The target is a DUF4214 domain-containing protein from Paenibacillus flagellatus, possibly a single domain of it. The site is mostly helical, with exposed leucine and methionine side chains bordered by polar and acidic residues.

Target sequence: MGMRIYETLQGLMRLEGEEFVAEAYRQLLDREADPVGMEHHLNLLCGGATKANIIIGLMLGAEAAVYYSQR

The binder is a 124-residue nanobody with this starting sequence: QVQLVESGGGLVQAGDSLTLSCAASGRTSRTKAFGWFRQHPGKEREFVASIILIFGITYYADSVKGRFTISRDDVKNMVYLQMNSLKPEDTAVYYCAAHRSVTGVRYPESYNYWGQGTQVTVSS

Backbone model:
């Protein structure tokens, strides 16, 4: 903690490709991307998805996983 | 690896305001969100408020919306809960909790670290 929100998000948004996806997993979910997740998100980026789209998709998928684990 | 210490609880009258503080220490670099939860006598812990650090997004339980505000101070490693317009039904032990993900922030089961709690008692 001790880092300002703007500095952390800016740092993430400066990354590209695999480095961006890996850091998004670490910063958002506190874990490493698995090979399937990495490949999936790299394919999305190659297909024209923005980094913001990747972040939103990671959050939605992870939120769904938490929701089902509560049942 | 994260230690949380709540303070600021006490006995107040209905309509009063109170600010709770939570001091976070230890290995806080992996903390992505903080939450406040409360436990009424004989009940399970319930969600009160949470803040996602990277986005500054806050969530509130319906019962406290408009009355309570969660905030934080990154330099001091502090999290606050400003409680206004307190009601007798706000009487509970309030817990600060730390979470390693930006998701699931309203579920107590998702939180990795907890403080010992601070008592808030609101009399009529």
């Amino acid at each position: 903690m001790g880092m300002r929100i703007y500095e952390t998000l800016q740092g993430l948004m400066r990354l590209e490709g695999e480095e961006f996806v890996a850091e998004a997993y670490r910063q958002l979910l506190d874990r490493e991307a698995d090979p399937v997740g990495m490949e999936h998100h790299l394919n999305l980026l190659c297909g024209g998805a923005t980094k913001a789209n990747i972040i939103i998709g990671l959050m939605l998928g992870a939120e769904a996983a938490v929701y089902y684990s509560q049942r | 690896q994260v230690q949380l210490v709540e303070s600021g609880g006490g006995l107040v009258q209905a309509g009063d305001s109170l600010t709770l503080s939570c001091a976070a220490s230890g290995r806080t670099s992996r903390t992505k969100a903080f939450g406040w939860f409360r436990q009424h006598p004989g009940k399970e812990r319930e969600f009160v408020a949470s803040i996602i650090l990277i986005f500054g997004i806050t969530y509130y339980a319906d019962s406290v919306k408009g009355r309570f505000t969660i905030s934080r101070d990154d330099v001091k490693n502090m999290v606050y809960l400003q409680m206004n317009s307190l009601k007798p039904e706000d009487t509970a032990v309030y817990y600060c909790a730390a979470h390693r993900s930006v998701t699931g922030v309203r579920y107590p089961e998702s939180y990795n670290y907890w403080g010992q709690g601070t008592q808030v008692t609101v009399s009529s």

All structures are models, and every binding outcome is predicted from them rather than measured. At the start, the binder's CDR1 meets target Q27 and D30, CDR2 covers the nonpolar surface around target L9, L28 and M59, and CDR3 runs from target L28 and D30 to the helix bearing E63 and Q70. Swaps always refer to the binder.

The first variant combines S29->A in CDR1 with S101->H and V102->P in CDR3. S29 grazes target M1, S101 and V102 both hydrogen-bond to the backbone of target L28, and V102 rests against target L28 and M59. Binding drops, per the model, and no reliable pose emerges. Proline lacks an amide hydrogen and could disrupt the backbone pairing, although the three effects cannot be separated.

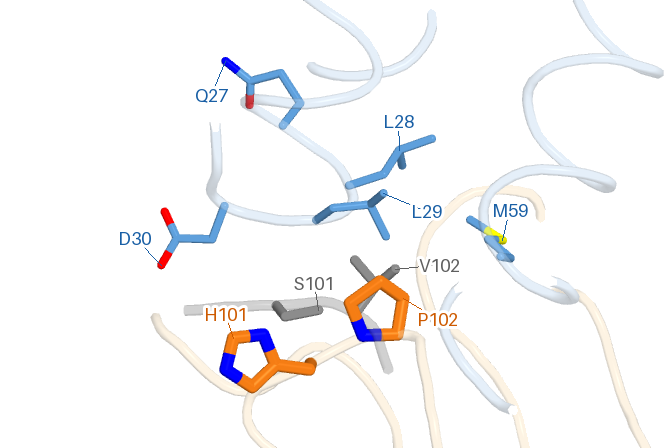
V102->P and S101->H near target L28, L29 and M59, with old side chains gray, new ones orange and target residues blue. Here and below, any dashes link polar atoms that lie close in one sampled model; the discussion ignores those that don't recur across predictions.

The next variant carries T28->I in CDR1 with S101->D and T103->L in CDR3. T28 skims target M1, S101 bonds to the target L28 backbone, and T103 lies against target M59, A62 and E63. Predicted affinity falls, and the binder's placement is uncertain. Aspartate may be a poor partner for a backbone carbonyl, or leucine may crowd the helix.

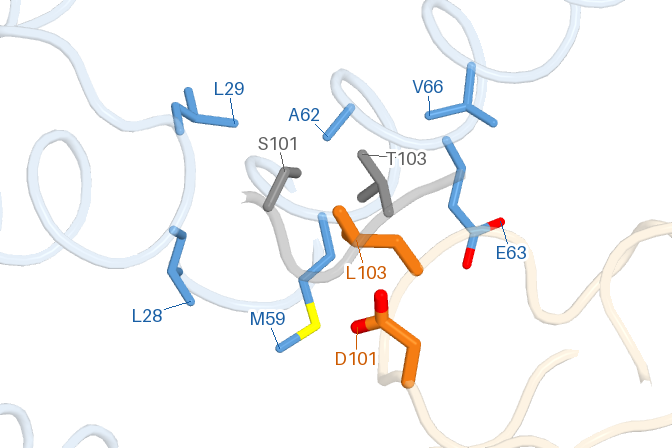
T103->L and S101->D near target L28, M59, A62 and E63.

T103->V alone alters the CDR3 threonine that faces target M59, A62 and E63. A large improvement in binding is predicted, and this variant becomes the running best. Valine touches the same three residues. It keeps threonine's branched shape while replacing a hydroxyl with a methyl, which probably avoids burying a polar group on a largely nonpolar surface.

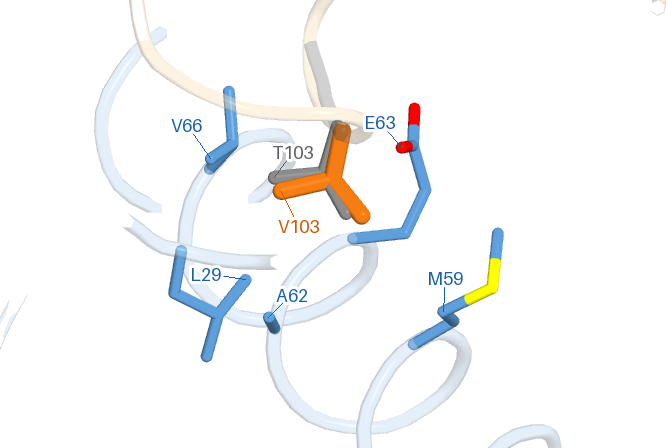
T103->V beside target L29, M59, A62 and E63.

Y107->I replaces a CDR3 ring that lies across target V66 and Q70. Computed affinity shows a steep decline from the running best, and the model cannot settle on a pose. The shorter isoleucine plausibly fails to span the surface that tyrosine covers.

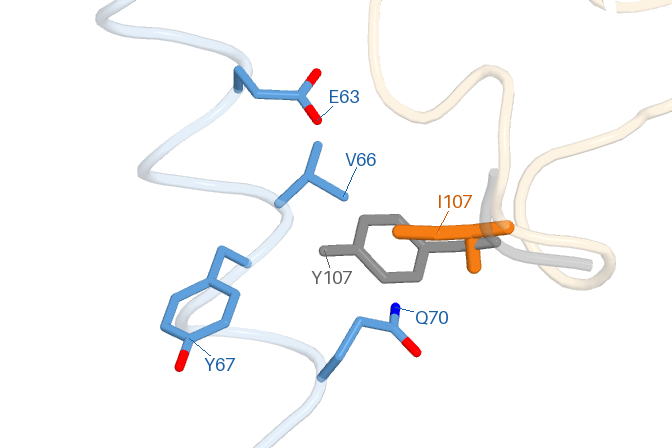
Y107->I beside target V66, Y67 and Q70.

F55->Y adds a hydroxyl to the CDR2 ring nestled among target L28, I55 and M59. Modelled binding drops sharply, with no dependable placement. These neighbours are all nonpolar, so the hydroxyl would likely give up water without finding a hydrogen-bond partner.

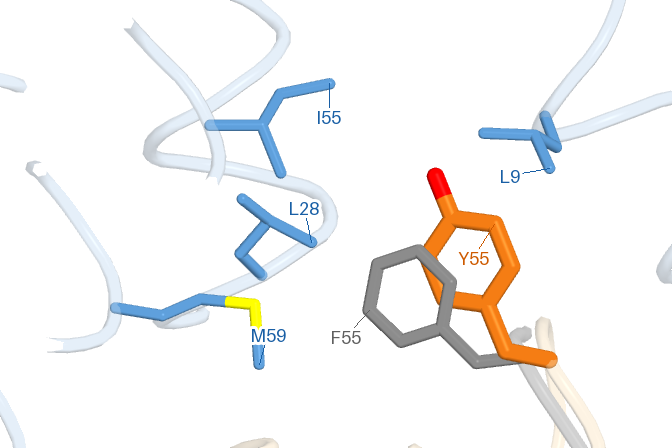
F55->Y laid onto the earlier design's pose, with target L9, L28, I55 and M59.

Through I54->M, the binder changes at the adjacent CDR2 position, which contacts target L9 and L28. Its predicted affinity rises, and the swap is carried forward. Methionine keeps target L9 and meets Q27 in place of L28. A longer, flexible side chain may fit this surface better while remaining hydrophobic.

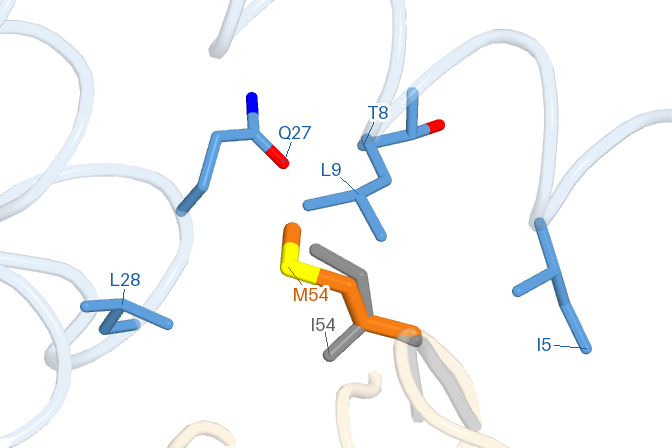
I54->M among target L9, Q27 and L28.

K32->R alters a CDR1 lysine that leans on target Q27 and forms a salt bridge with target D30. The prediction is a large impairment, without a trustworthy pose. The charge is unchanged, so the broader guanidinium group may fit poorly in the loop as it stands.

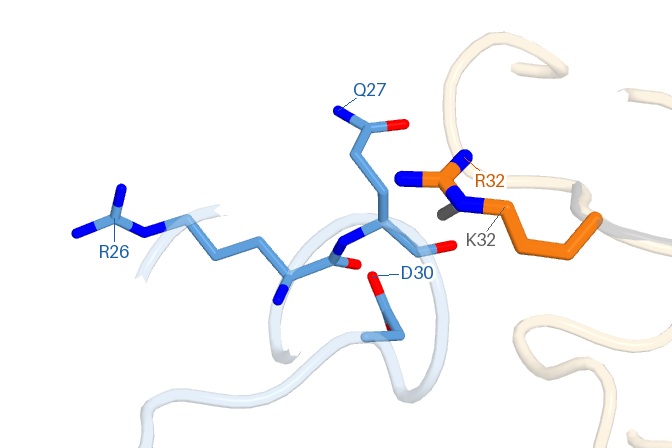
K32->R laid onto the earlier design's pose, with target R26, Q27 and D30.

Another variant joins K32->R to T31->I and F34->M, all in CDR1. K32 engages target Q27 and D30, whereas T31 and F34 have no consistent contact. Computed affinity improves over the running best, and all three swaps are kept.

R32 hydrogen-bonds to the side chain and backbone of target Q27 and touches target I5, giving up the salt bridge. I31 pairs backbone to backbone with target M1, which binder M34 and L53 also now contact. Binder R30 gains hydrogen bonds to target Q27 and the R26 backbone, while binder M54 leaves Q27. Since arginine alone fares badly, one or both companions probably reshape the loop to accommodate it. A swap's value can depend on its neighbours.

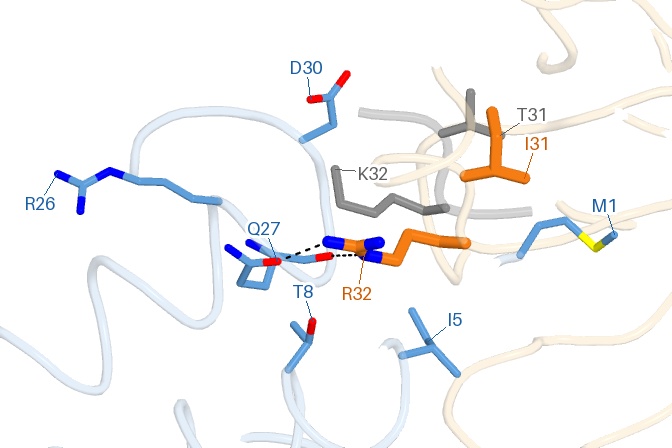
K32->R and T31->I with target M1, I5, Q27 and D30.

V102->M lengthens the CDR3 residue that pairs with the backbone of target L28 and touches both L28 and M59. Binding drops markedly, per the model. The backbone bond and L28 contact survive, but the M59 contact disappears. Binder R30 also loses its bonds to target R26 and Q27, and binder R32 leaves target I5. The extra length may shift the binder enough to disturb CDR1.

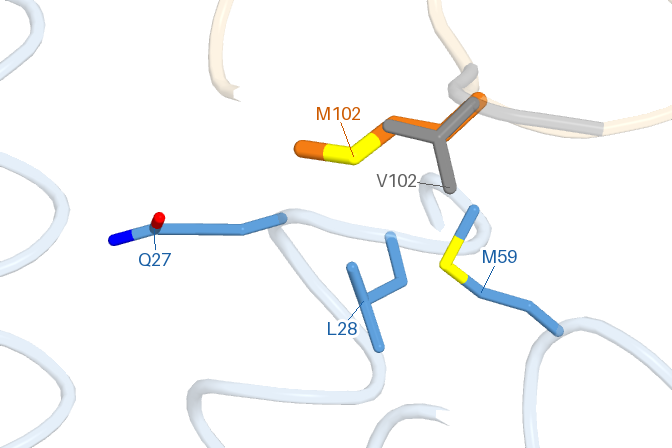
V102->M beside target Q27, L28 and M59.

M34->L modifies the CDR1 residue resting against target M1. Predicted affinity holds steady, and the running best retains methionine. Leucine makes the same contact, although binder R30 loses its bond to target Q27. Either aliphatic side chain appears adequate here.

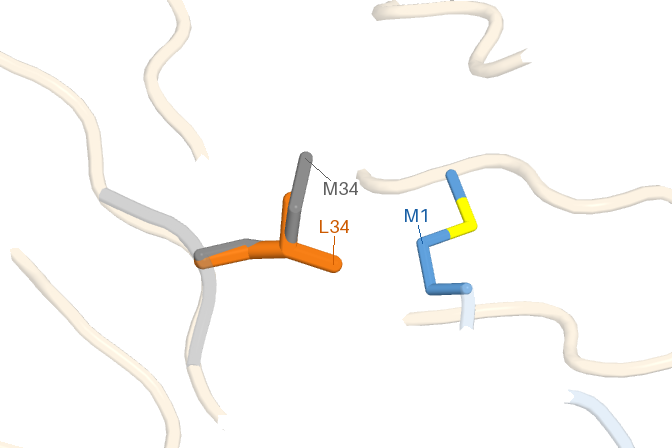
M34->L beside target M1.

R100->H replaces the CDR3 arginine that lies against target D30 and forms a salt bridge with it. A large impairment is predicted. Histidine still touches D30, but with a hydrogen bond in place of the salt bridge. Binder R30 loses its bonds to target R26 and Q27, binder R32 shifts its packing from target I5 to Q27, and binder L53 picks up I5. A short, mostly neutral ring is probably a weak substitute for a full positive charge.

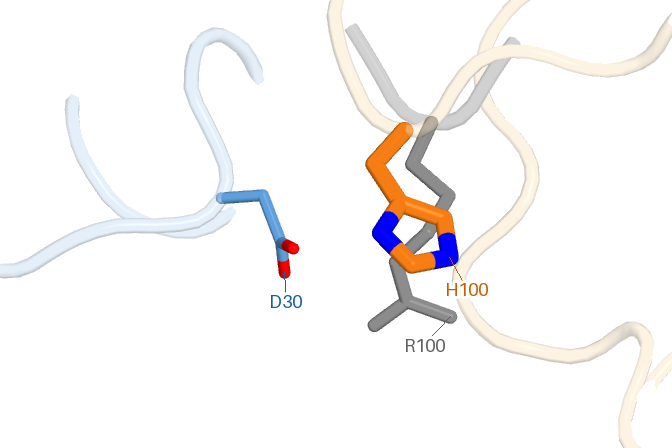
R100->H beside target D30.

R30->H makes the same exchange in CDR1, where arginine forms a salt bridge with target D30 and hydrogen-bonds to target Q27 and the R26 backbone. Computed affinity declines far below the running best. Histidine holds no lasting contact. Binder R32 again shifts from target I5 to Q27, while binder L53 and N77 reach target I5 and M3, respectively. These additions apparently cannot replace the lost polar network.

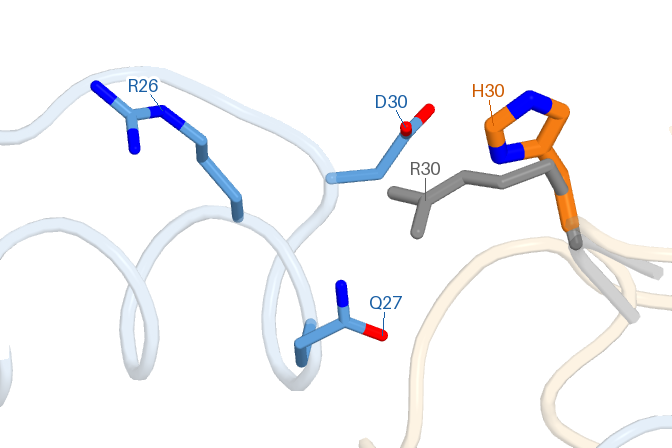
R30->H with target R26, Q27 and D30.

T28->V and R32->K in CDR1 are tried with G104->I in CDR3. T28 brushes target M1, R32 engages target I5 and Q27, and the G104 backbone hydrogen-bonds to target E63. Modelled binding drops steeply, and the pose is unresolved. A branched side chain may not fit where glycine approaches the helix, and lysine may not reproduce arginine's bonds, but no swap is isolated.

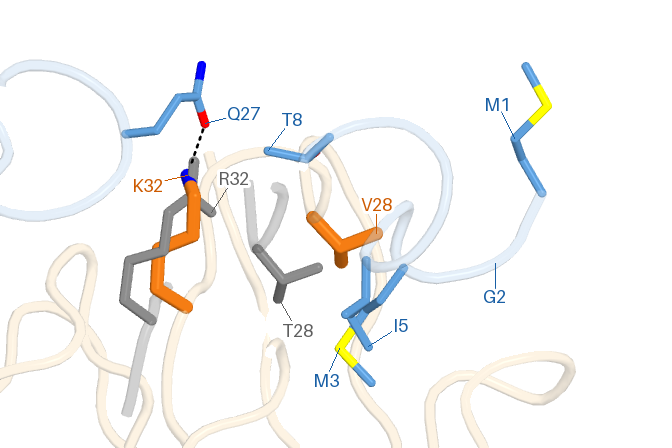
R32->K and T28->V near target M1, I5 and Q27.

V103->L enlarges the CDR3 side chain seated among target L29, M59, A62 and E63. Predicted affinity falls greatly, with no well-defined pose. Valine outperforms both threonine and leucine, which suggests that this position needs a compact, beta-branched shape as well as nonpolar character.

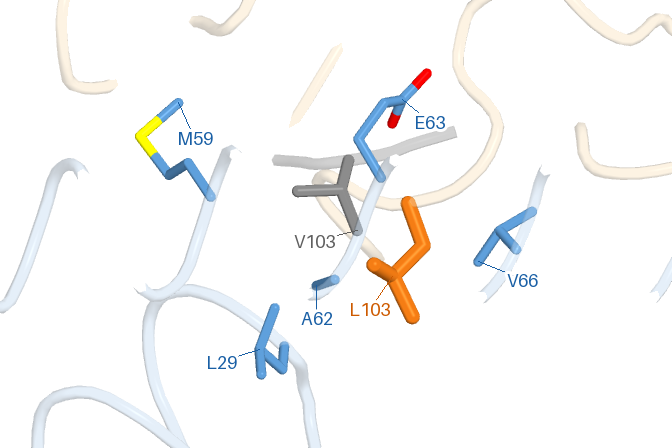
V103->L among target L29, M59, A62 and E63.

G56->D places an acid at a CDR2 position with no persistent target contact. The model indicates improved binding, and the swap joins the running best. Aspartate makes only glancing contact with target Y6, too little to explain the gain.

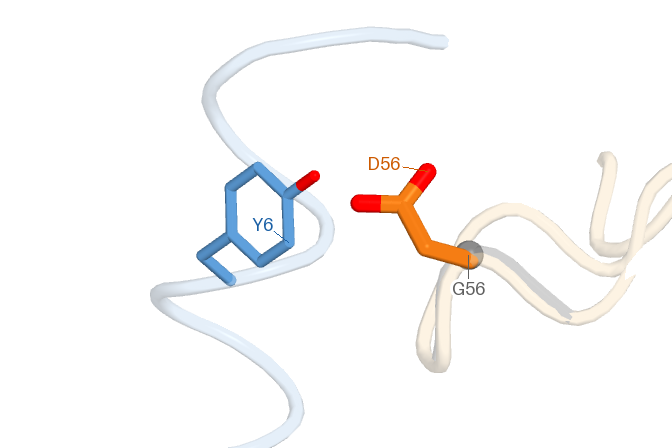
G56->D near target Y6.

Y107->I is applied again on this newer background, where the tyrosine still covers target V66 and Q70. Computed affinity declines from the running best. Isoleucine keeps Q70 but loses V66, consistent with the ring being needed to reach both.

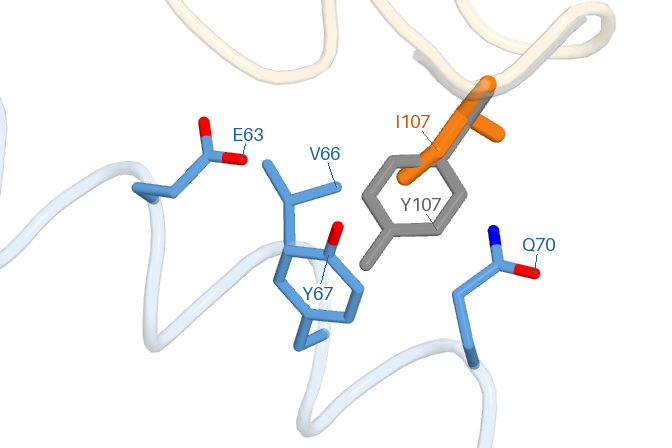
Y107->I with target E63, V66 and Q70.

F55->Y in CDR2 is combined with R100->K and G104->T in CDR3. F55 sits against target L9, L28 and M59, R100 pairs with target D30, and the G104 backbone bonds to target E63. Binding drops heavily, per the model, and no convincing pose is found. The tyrosine swap is unfavourable alone in an earlier design and could suffice, leaving the effects of the other two unknown.

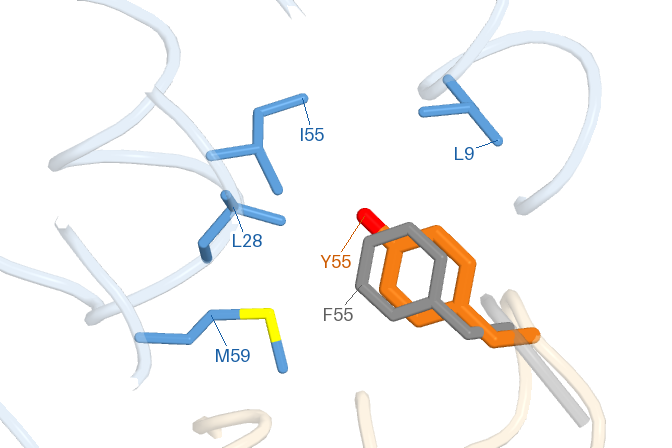
F55->Y from the combined variant laid onto the earlier design's pose, with target L9, L28, I55 and M59.

The best design overall carries T31->I, K32->R, F34->M, I54->M, G56->D and T103->V. It is predicted to bind far better than the starting nanobody, and its interface is modelled with confidence.

Final sequence: QVQLVESGGGLVQAGDSLTLSCAASGRTSRIRAMGWFRQHPGKEREFVASIILMFDITYYADSVKGRFTISRDDVKNMVYLQMNSLKPEDTAVYYCAAHRSVVGVRYPESYNYWGQGTQVTVSS

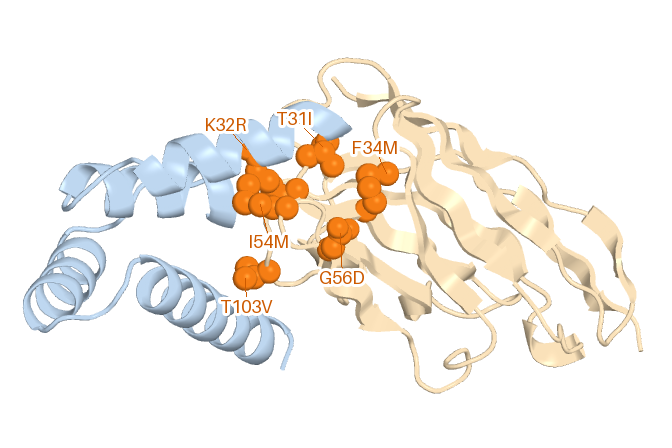
The whole final complex, with the target pale blue, the binder pale orange and side chains that differ from the start as orange spheres.

The predictions favor a binder that covers the target's nonpolar patch with closely sized hydrophobic side chains. In CDR2, that means methionine at 54 and phenylalanine at 55 over target L9 and L28. In CDR3, it means valines at 102 and 103 against target M59, with tyrosine at 107 spanning target V66 and Q70. Hydrogen bonds from binder S101 and V102 to the target L28 backbone, and from binder G104 to target E63, accompany this packing, although S101 and G104 are changed only in combinations.

Around that core, the predictions favor arginine at binder 100, opposite target D30, and at binder 30, although the latter's contacts do not persist in the final model. Arginine at binder 32 suits target Q27 when introduced with I31 and M34, but not alone. Methionine or leucine at binder 34 serves against target M1, and aspartate at binder 56 helps for unclear reasons. The changes to avoid are hydroxyl groups at binder 55 or 103, longer side chains at 102 or 103, isoleucine at 107, and histidine in place of arginine at 30 or 100.